Scientist: A loop tryptophan stands out at this site on bacterial dihydrofolate reductase, amid leucines, prolines and charged residues. The target sequence is: MLILVAALAENNAIGKENDLPWYLPEDLKHFKKITSGKTVLMGRKTFESIVARLGKPLPNRTNIVITRQQNYTPGHPERSEGSRDSLPAGRQVRYVPQNDGWDSVEVYPSVEDAVKAHPDEDIYGIGGGQIFDQTICDAGRMYLTHVHQNVEGADAFFPEIKTDEWRETEREDHEGYSFVTYERA

The starting minibinder is: QKRLDEDESEEDRKRRRKYRRRFEFFYRIYYMLNQGDNQNVKEAREELEDMFENDGELQEEIKELIRLLDNGDLEKALEKVEQLVDDLEEELEQ

Predicted structure:
């Protein structure tokens, strides 16, 4: 099943270039609780943003990256080096970096290809806007954080939530935000 | 219309940048610790030690965070960082 996980403002904003769209540690905690041990699916820009913040992919998750970019090789440093096997003879140590999540990264040209590679698995779509646009029609569940503010100058948005297609099944209200679970009606 | 920023002194701008830098630092520490894996905890601890050497005003808070991480008390460390970030955000918004 496709499941979407997002935080969005009242104007459906999910991102703003070079600015923090909001500060919300409880959403970071909630996101980790939902996605830990799972397969997450994201666009290239979202993946690169995560790597910029952590220095590595999301740990303890299978990281699926959707990109049509040829030769995109986000993987382990050894795998991204073209002639590694041609290293001089006599090196006593072949450094194999400790697994810091790079071995859990899979790259596909499309959401369809990724779903076909994971046929009986729940896949958690985590953004950005293009991924949400492509997946919302086929998703069966959404875990959304509604942030009780508007974001001016946003450059990415969550798609319209059609109330005849989506039913609230769970809601947790807090000061300034709400965690809401939607099921396909 | 009127520009409130034009009335701000250079000392006020330096202070605001300092608090914003602190806010962004601790928010990133929270993000790393929230992952819960050993590598992120180790890296967050190293960054806290660097900040301890460079920021005298928050040394007691940073020292307590390092102590909690060294004792394996990640949940309490997350709570302390969250409170620091909340306090810094409040300072920046006022």
């Amino acid at each position: 099943m496709l499941i979407l996980v997002a935080a969005l403002a009242e104007n459906n904003a999910i991102g703003k270039e070079n600015d923090l769209p909001w500060y919300l540690p409880e959403d970071l905690k909630h996101f980790k609780k939902i996605t830990s041990g799972k397969t997450v699916l994201m666009g290239r820009k979202t993946f690169e943003s995560i790597v910029a913040r952590l220095g590595k992919p999301l740990p303890n998750r299978t990281n699926i990256v959707i990109t049509r970019q040829q030769n995109y090789t986000p993987g382990h440093p050894e795998r991204s080096e073209g002639s590694r096997d041609s290293l001089p003879a006599g090196r006593q140590v072949r450094y194999v970096p400790q697994n810091d999540g790079w071995d859990s990264v899979e790259v596909y040209p499309s959401v369809e290809d990724a779903v076909k590679a994971h046929p009986d698995e729940d896949i958690y779509g985590i953004g950005g806007g293009q991924i949400f646009d492509q997946t919302i029609c086929d998703a069966g569940r959404m875990y959304l954080t509604h942030v009780h503010q508007n974001v001016e100058g946003a450059d990415a948005f969550f798609p319209e939530i059609k109330t005849d297609e989506w039913r609230e099944t769970e809601r947790e209200d807090h000061e300034g935000y709400s965690f809401v679970t939607y099921e396909r009606a | 219309q009127k520009r409130l920023d034009e009335d701000e002194s250079e000392e006020d701008r330096k202070r605001r940048r300092k608090y914003r830098r602190r806010f962004e630092f601790f928010y990133r520490i929270y993000y790393m610790l929230n992952q819960g894996d050993n590598q992120n905890v180790k890296e967050a601890r190293e960054e806290l030690e660097d900040m301890f050497e460079n920021d005298g005003e928050l040394q007691e808070e940073i020292k307590e965070l390092i102590r909690l991480l060294d004792n394996g008390d990640l949940e309490k460390a997350l709570e302390k960082v969250e409170q620091l970030v909340d306090d810094l955000e409040e300072e920046l918004e006022q």

Colleague: That is target W22. Every structure and binding call here is predicted, and none is measured. The starting design, our first baseline, has no reliable docked position.

Scientist: So if I introduce V to G at binder position 85, in helix 4, with no dependable contacts, does binding go down?

Colleague: Yes, it is predicted to drop, though neither design docks convincingly. Glycine may weaken the helix, but contacts offer no explanation. We keep valine.

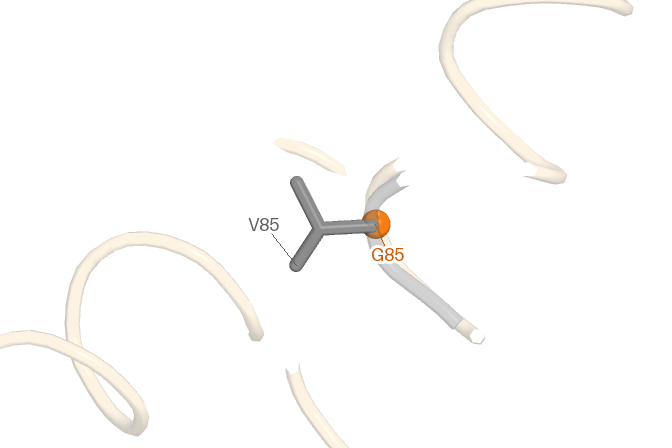
V to G at position 85, with the old binder overlaid on the new pose, old side chain gray, new residue orange and no target residue (otherwise blue) close enough to draw. Here and below, any dashes link polar atoms that lie close in one sampled model; some don't hold up in repeat predictions, and the text doesn't count them.

Scientist: Describe the change in predicted affinity from Y to R at position 31, in helix 1, also without known partners.

Colleague: Predicted affinity falls. The pose remains uncertain, so the cause is unclear. Tyrosine stays.

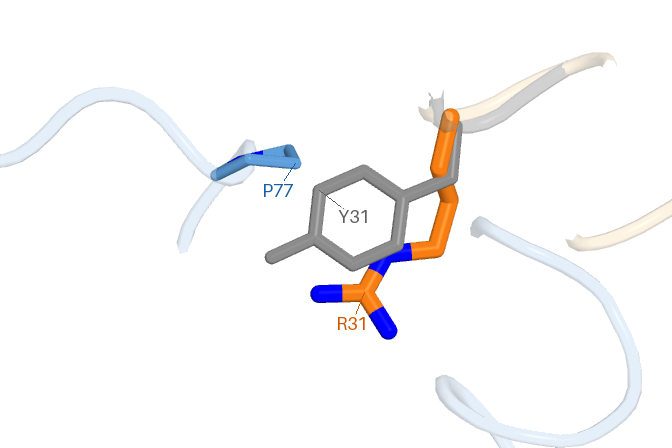
Y to R at position 31, with the old binder overlaid on the new pose, near target P77.

Scientist: I'm worried F to L at position 23, another helix 1 residue without a settled contact, might wreck binding. Should I be?

Colleague: No, predicted binding improves greatly. A credible pose appears, with binder L23 against target Y23. The smaller, still hydrophobic side chain may let the helix settle. This becomes the baseline.

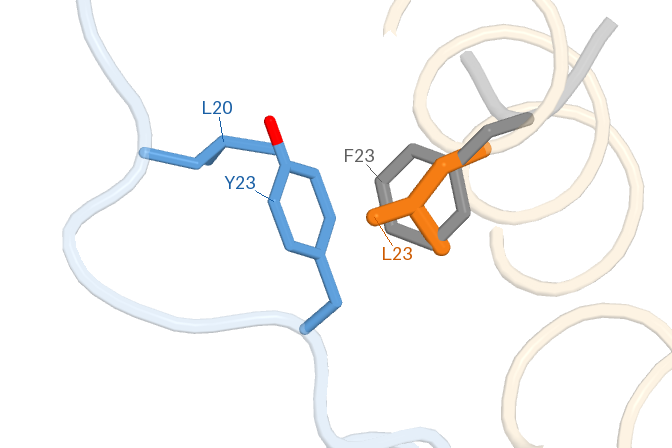
F to L at position 23, with target L20 and Y23.

Scientist: Binder V85 now rests on target P25. If I introduce V to I at position 85, does binding go down?

Colleague: Yes, sharply in the prediction, and the pose becomes unreliable. Perhaps there is no room for the extra carbon. We keep valine.

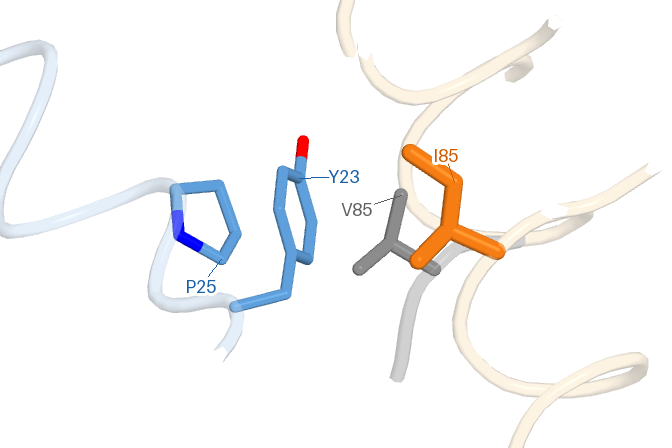
V to I at position 85, with target Y23 and P25.

Scientist: Binder Q35, in helix 1, touches target L54 and P59 and hydrogen-bonds to R61. What does Q to E at position 35 do to predicted affinity?

Colleague: It rises greatly. Glutamate forms a salt bridge with target R61 and lies against K32, L54 and L58. Binder N40 also gains a hydrogen bond to target L54's backbone. Pairing opposite charges probably drives the gain, and E35 joins the baseline.

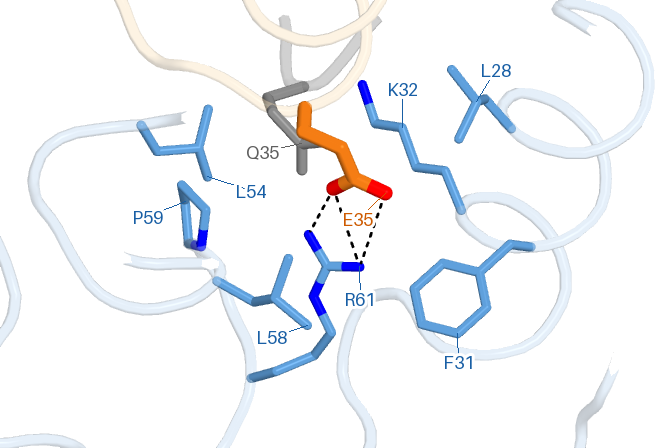
Q to E at position 35, with target K32, L54, L58 and R61.

Scientist: Binder Y31 contacts target L28, R53 and L54, while E43, in helix 2, grazes L54. Should I worry about Y to F at position 31 with E to F at position 43?

Colleague: No, predicted binding is about the same. Binder F31 keeps those partners and adds target L58, while F43 only skims L54 and G55. The ring at 31 seems to matter more than its hydroxyl. The baseline stands.

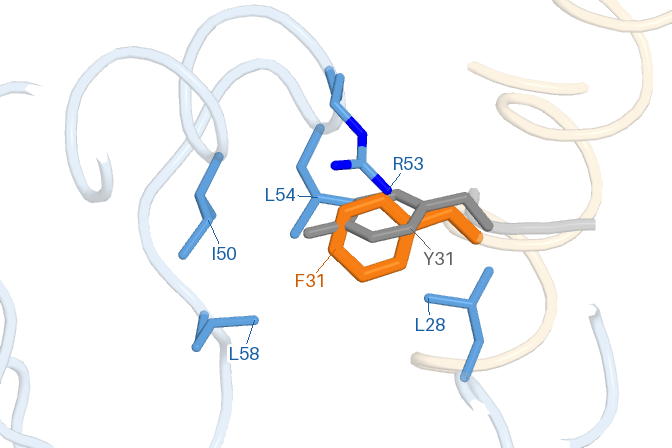
Y to F at position 31, with target L28, R53, L54 and L58.

Scientist: Binder Y27, in helix 1, nestles among target L20, Y23, L24, P25 and L28, hydrogen-bonding to L24's backbone. With Y to S at position 27, does binding go down?

Colleague: Yes, the predicted drop is large. Serine reaches only target Y23, and binder E24 loses its hydrogen bond to that residue. Serine is probably too small to fill this hydrophobic hollow. Tyrosine stays.

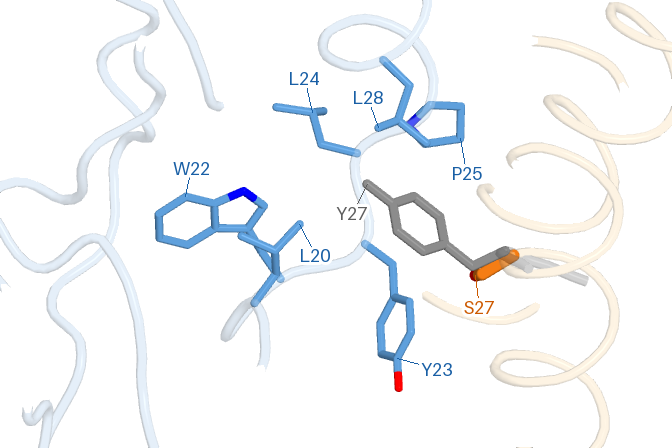
Y to S at position 27, with target L20, W22, Y23, L24, P25 and L28.

Scientist: In helix 1, binder E24 hydrogen-bonds to target Y23 near the like-charged D19, and N34 hydrogen-bonds to target L28's backbone and, through its own backbone, to K32. Describe the effect of E to F at position 24 with N to S at position 34.

Colleague: Predicted affinity falls steeply, with no trustworthy pose left. Losing side-chain hydrogen bonds may outweigh any relief of repulsion, but neither mutation can be singled out. Both are dropped.

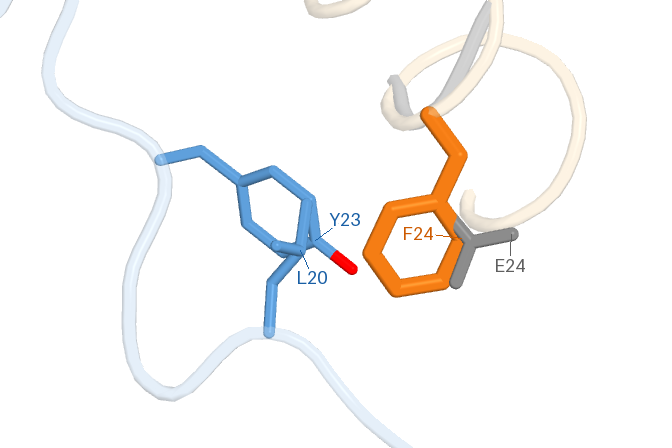
E to F at position 24, overlaid on the baseline pose, with target L20 and Y23.

Scientist: Given those contacts of binder Y27 and N34, should Y to D at position 27 with N to L at position 34 worry me?

Colleague: Yes, binding is predicted to worsen greatly. Aspartate forms a salt bridge with target R53 but keeps only Y23 of the ring's partners. Leucine touches target L28, K29 and K32 but loses the hydrogen bond to L28. The emptied hollow is a likely cause, as with serine, though leucine may contribute. Neither is kept.

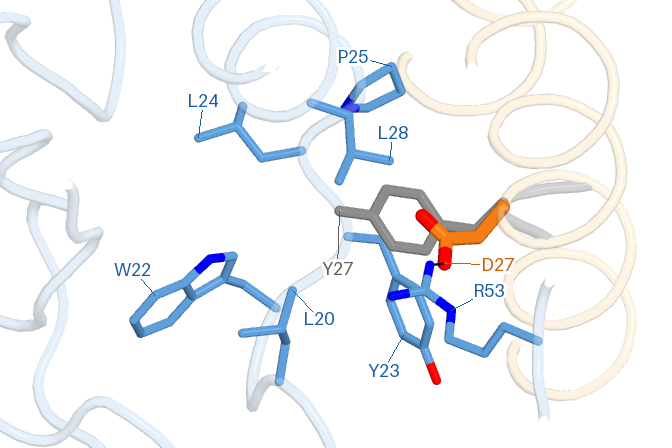
Y to D at position 27, with target L20, Y23, L24, P25, L28 and R53.

Scientist: Binder E82, in helix 4, touches target P25 and the like-charged E26, while N34 bonds to L28 and K32. If I introduce N to F at position 34 and E to I at position 82, does binding go down?

Colleague: Yes, predicted binding plunges and the docking becomes uncertain. Phenylalanine cannot make asparagine's side-chain hydrogen bond, but either mutation could be responsible. The baseline stands.

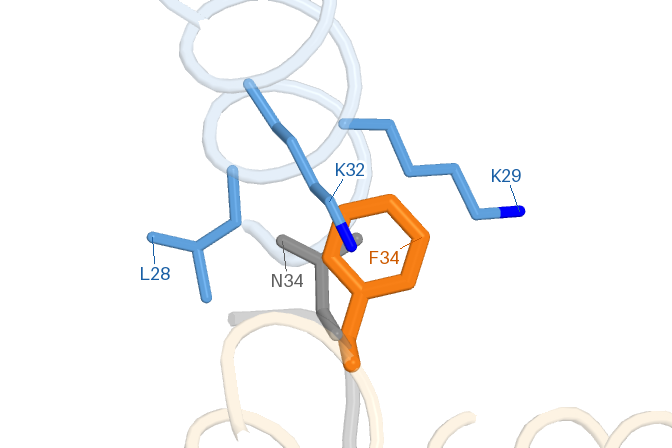
N to F at position 34, with target L28, K29 and K32.

Scientist: Binder E35 pairs with target R61 and touches K32, L54 and L58. Describe the change from E to S at position 35.

Colleague: Predicted affinity falls a long way, and no reliable pose survives. Serine is neutral and probably too short to reach the arginine. Glutamate stays.

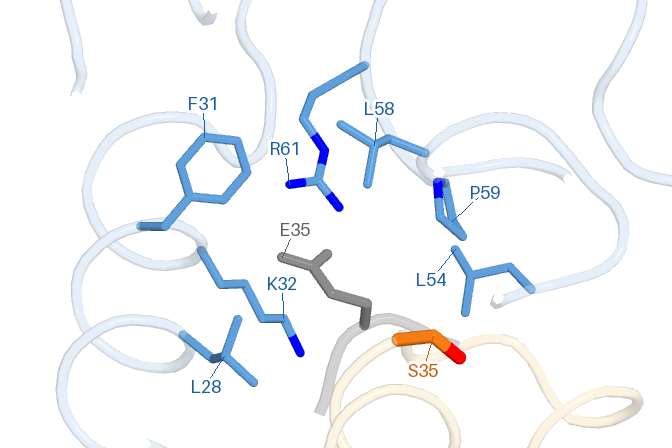
E to S at position 35, overlaid on the baseline pose, with target K32, L54, L58 and R61.

Scientist: Binder Y30, in helix 1, leans on target P25 and L28, and Y31 on L28, R53 and L54. Might Y to D at position 30 with Y to F at position 31 wreck binding?

Colleague: Yes, predicted binding is far worse. Binder F31 keeps its partners, but D30 trades both of its own for a hydrogen bond to target Y23, which binder L23 and E24 no longer touch. Since F31 is tolerated in another pairing, losing the ring at 30 is the likelier cause. Both tyrosines stay.

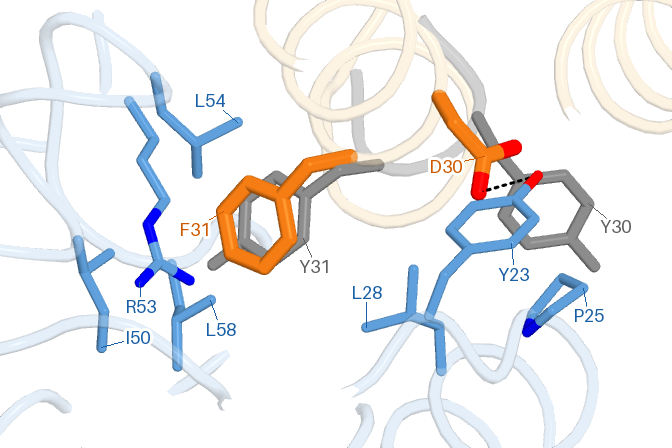
Y to D at position 30 and Y to F at position 31, with target Y23, P25, L28, R53 and L54.

Scientist: If I introduce E to R at position 35, replacing target R61's salt-bridge partner, does binding go down?

Colleague: Yes, it is predicted to drop heavily, and the pose is lost. Arginine would bring positive charge beside target R61 and K32, so length alone seems insufficient. We keep glutamate.

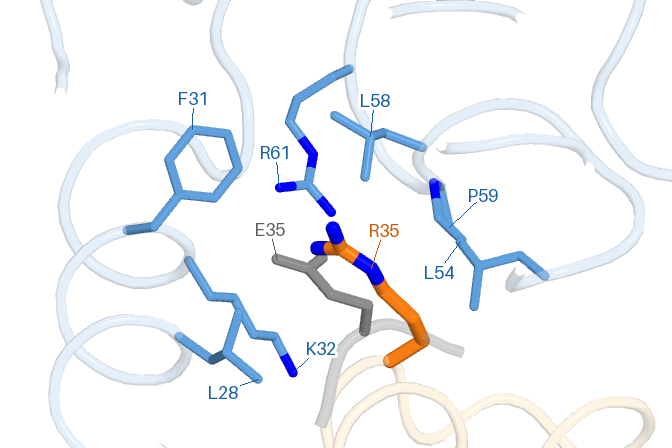
E to R at position 35, overlaid on the baseline pose, with target K32, L54, L58 and R61.

Scientist: Binder loop residue D37 forms a salt bridge with target K56, and E82 sits against P25 and E26. Describe the effect of D to S at position 37 with E to Q at position 82.

Colleague: Predicted affinity falls sharply. Serine hydrogen-bonds to target K56, and glutamine to E26. Losing the salt bridge may cost more than easing the repulsion gains, though the effects are not separated. Neither is kept.

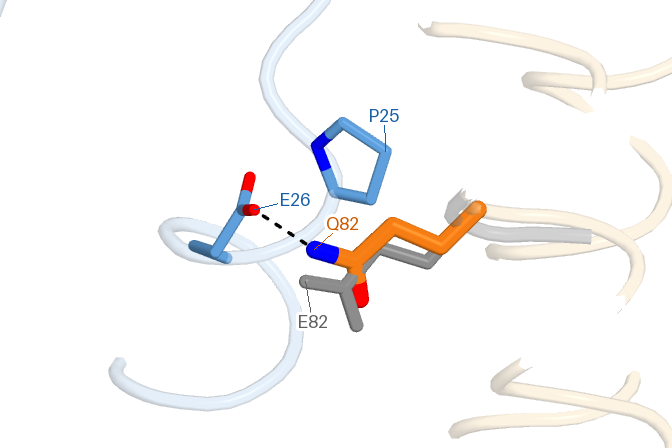
E to Q at position 82, with target P25 and E26.

Scientist: Binder N40, in helix 2, hydrogen-bonds to target K56 and L54's backbone, while D86, in helix 4, lies near the like-charged E26. Should I worry about N to I at position 40 with D to S at position 86?

Colleague: No, binding is predicted to improve. Isoleucine nestles against target L54, K56 and P59, and binder E35 and D37 also gain contact with P59. Serine has no steady partner. Hydrophobic packing, reduced repulsion or both could explain it. Both mutations enter the baseline.

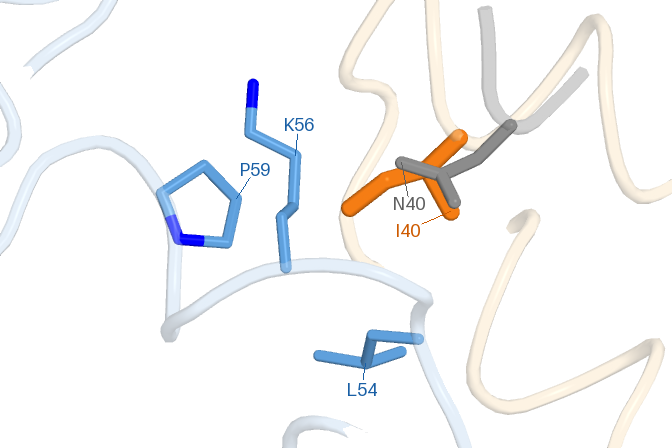
N to I at position 40, with target L54, K56 and P59.

Scientist: Which design is best overall, and what does this target want?

Colleague: That last baseline, with L23, E35, I40 and S86, has a confident modelled interface and far better predicted binding than the start. Its sequence is: QKRLDEDESEEDRKRRRKYRRRLEFFYRIYYMLNEGDNQIVKEAREELEDMFENDGELQEEIKELIRLLDNGDLEKALEKVEQLVSDLEEELEQ

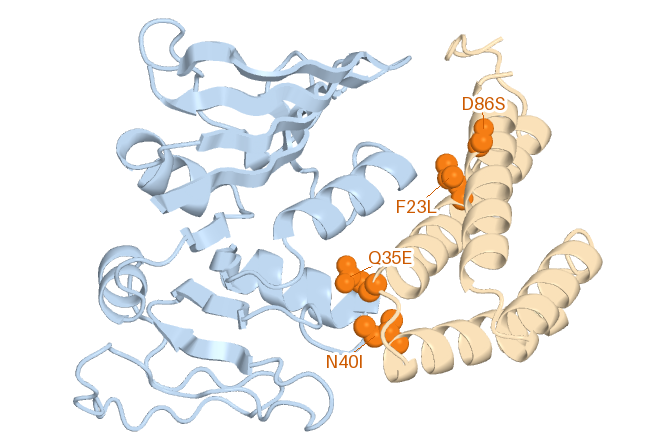
The final complex, with the target pale blue, the binder pale orange and side chains differing from the start as orange spheres.

Colleague: The predictions favor an interface carried by binder helix 1. It needs leucine at 23 against target Y23, and aromatic rings at 27, 30 and 31 covering the patch around target L20, P25, L28 and L54. Glutamate at 35 pairs with target R61, and valine at 85 fits against P25.

Evidence from paired mutations is less certain, but favors hydrogen-bonding E24 and N34, aspartate at 37 for target K56, and isoleucine at 40 together with serine at 86. Avoid small or acidic replacements for the rings at 27 and 30, a short or positive side chain at 35, and extra bulk at 23 or 85.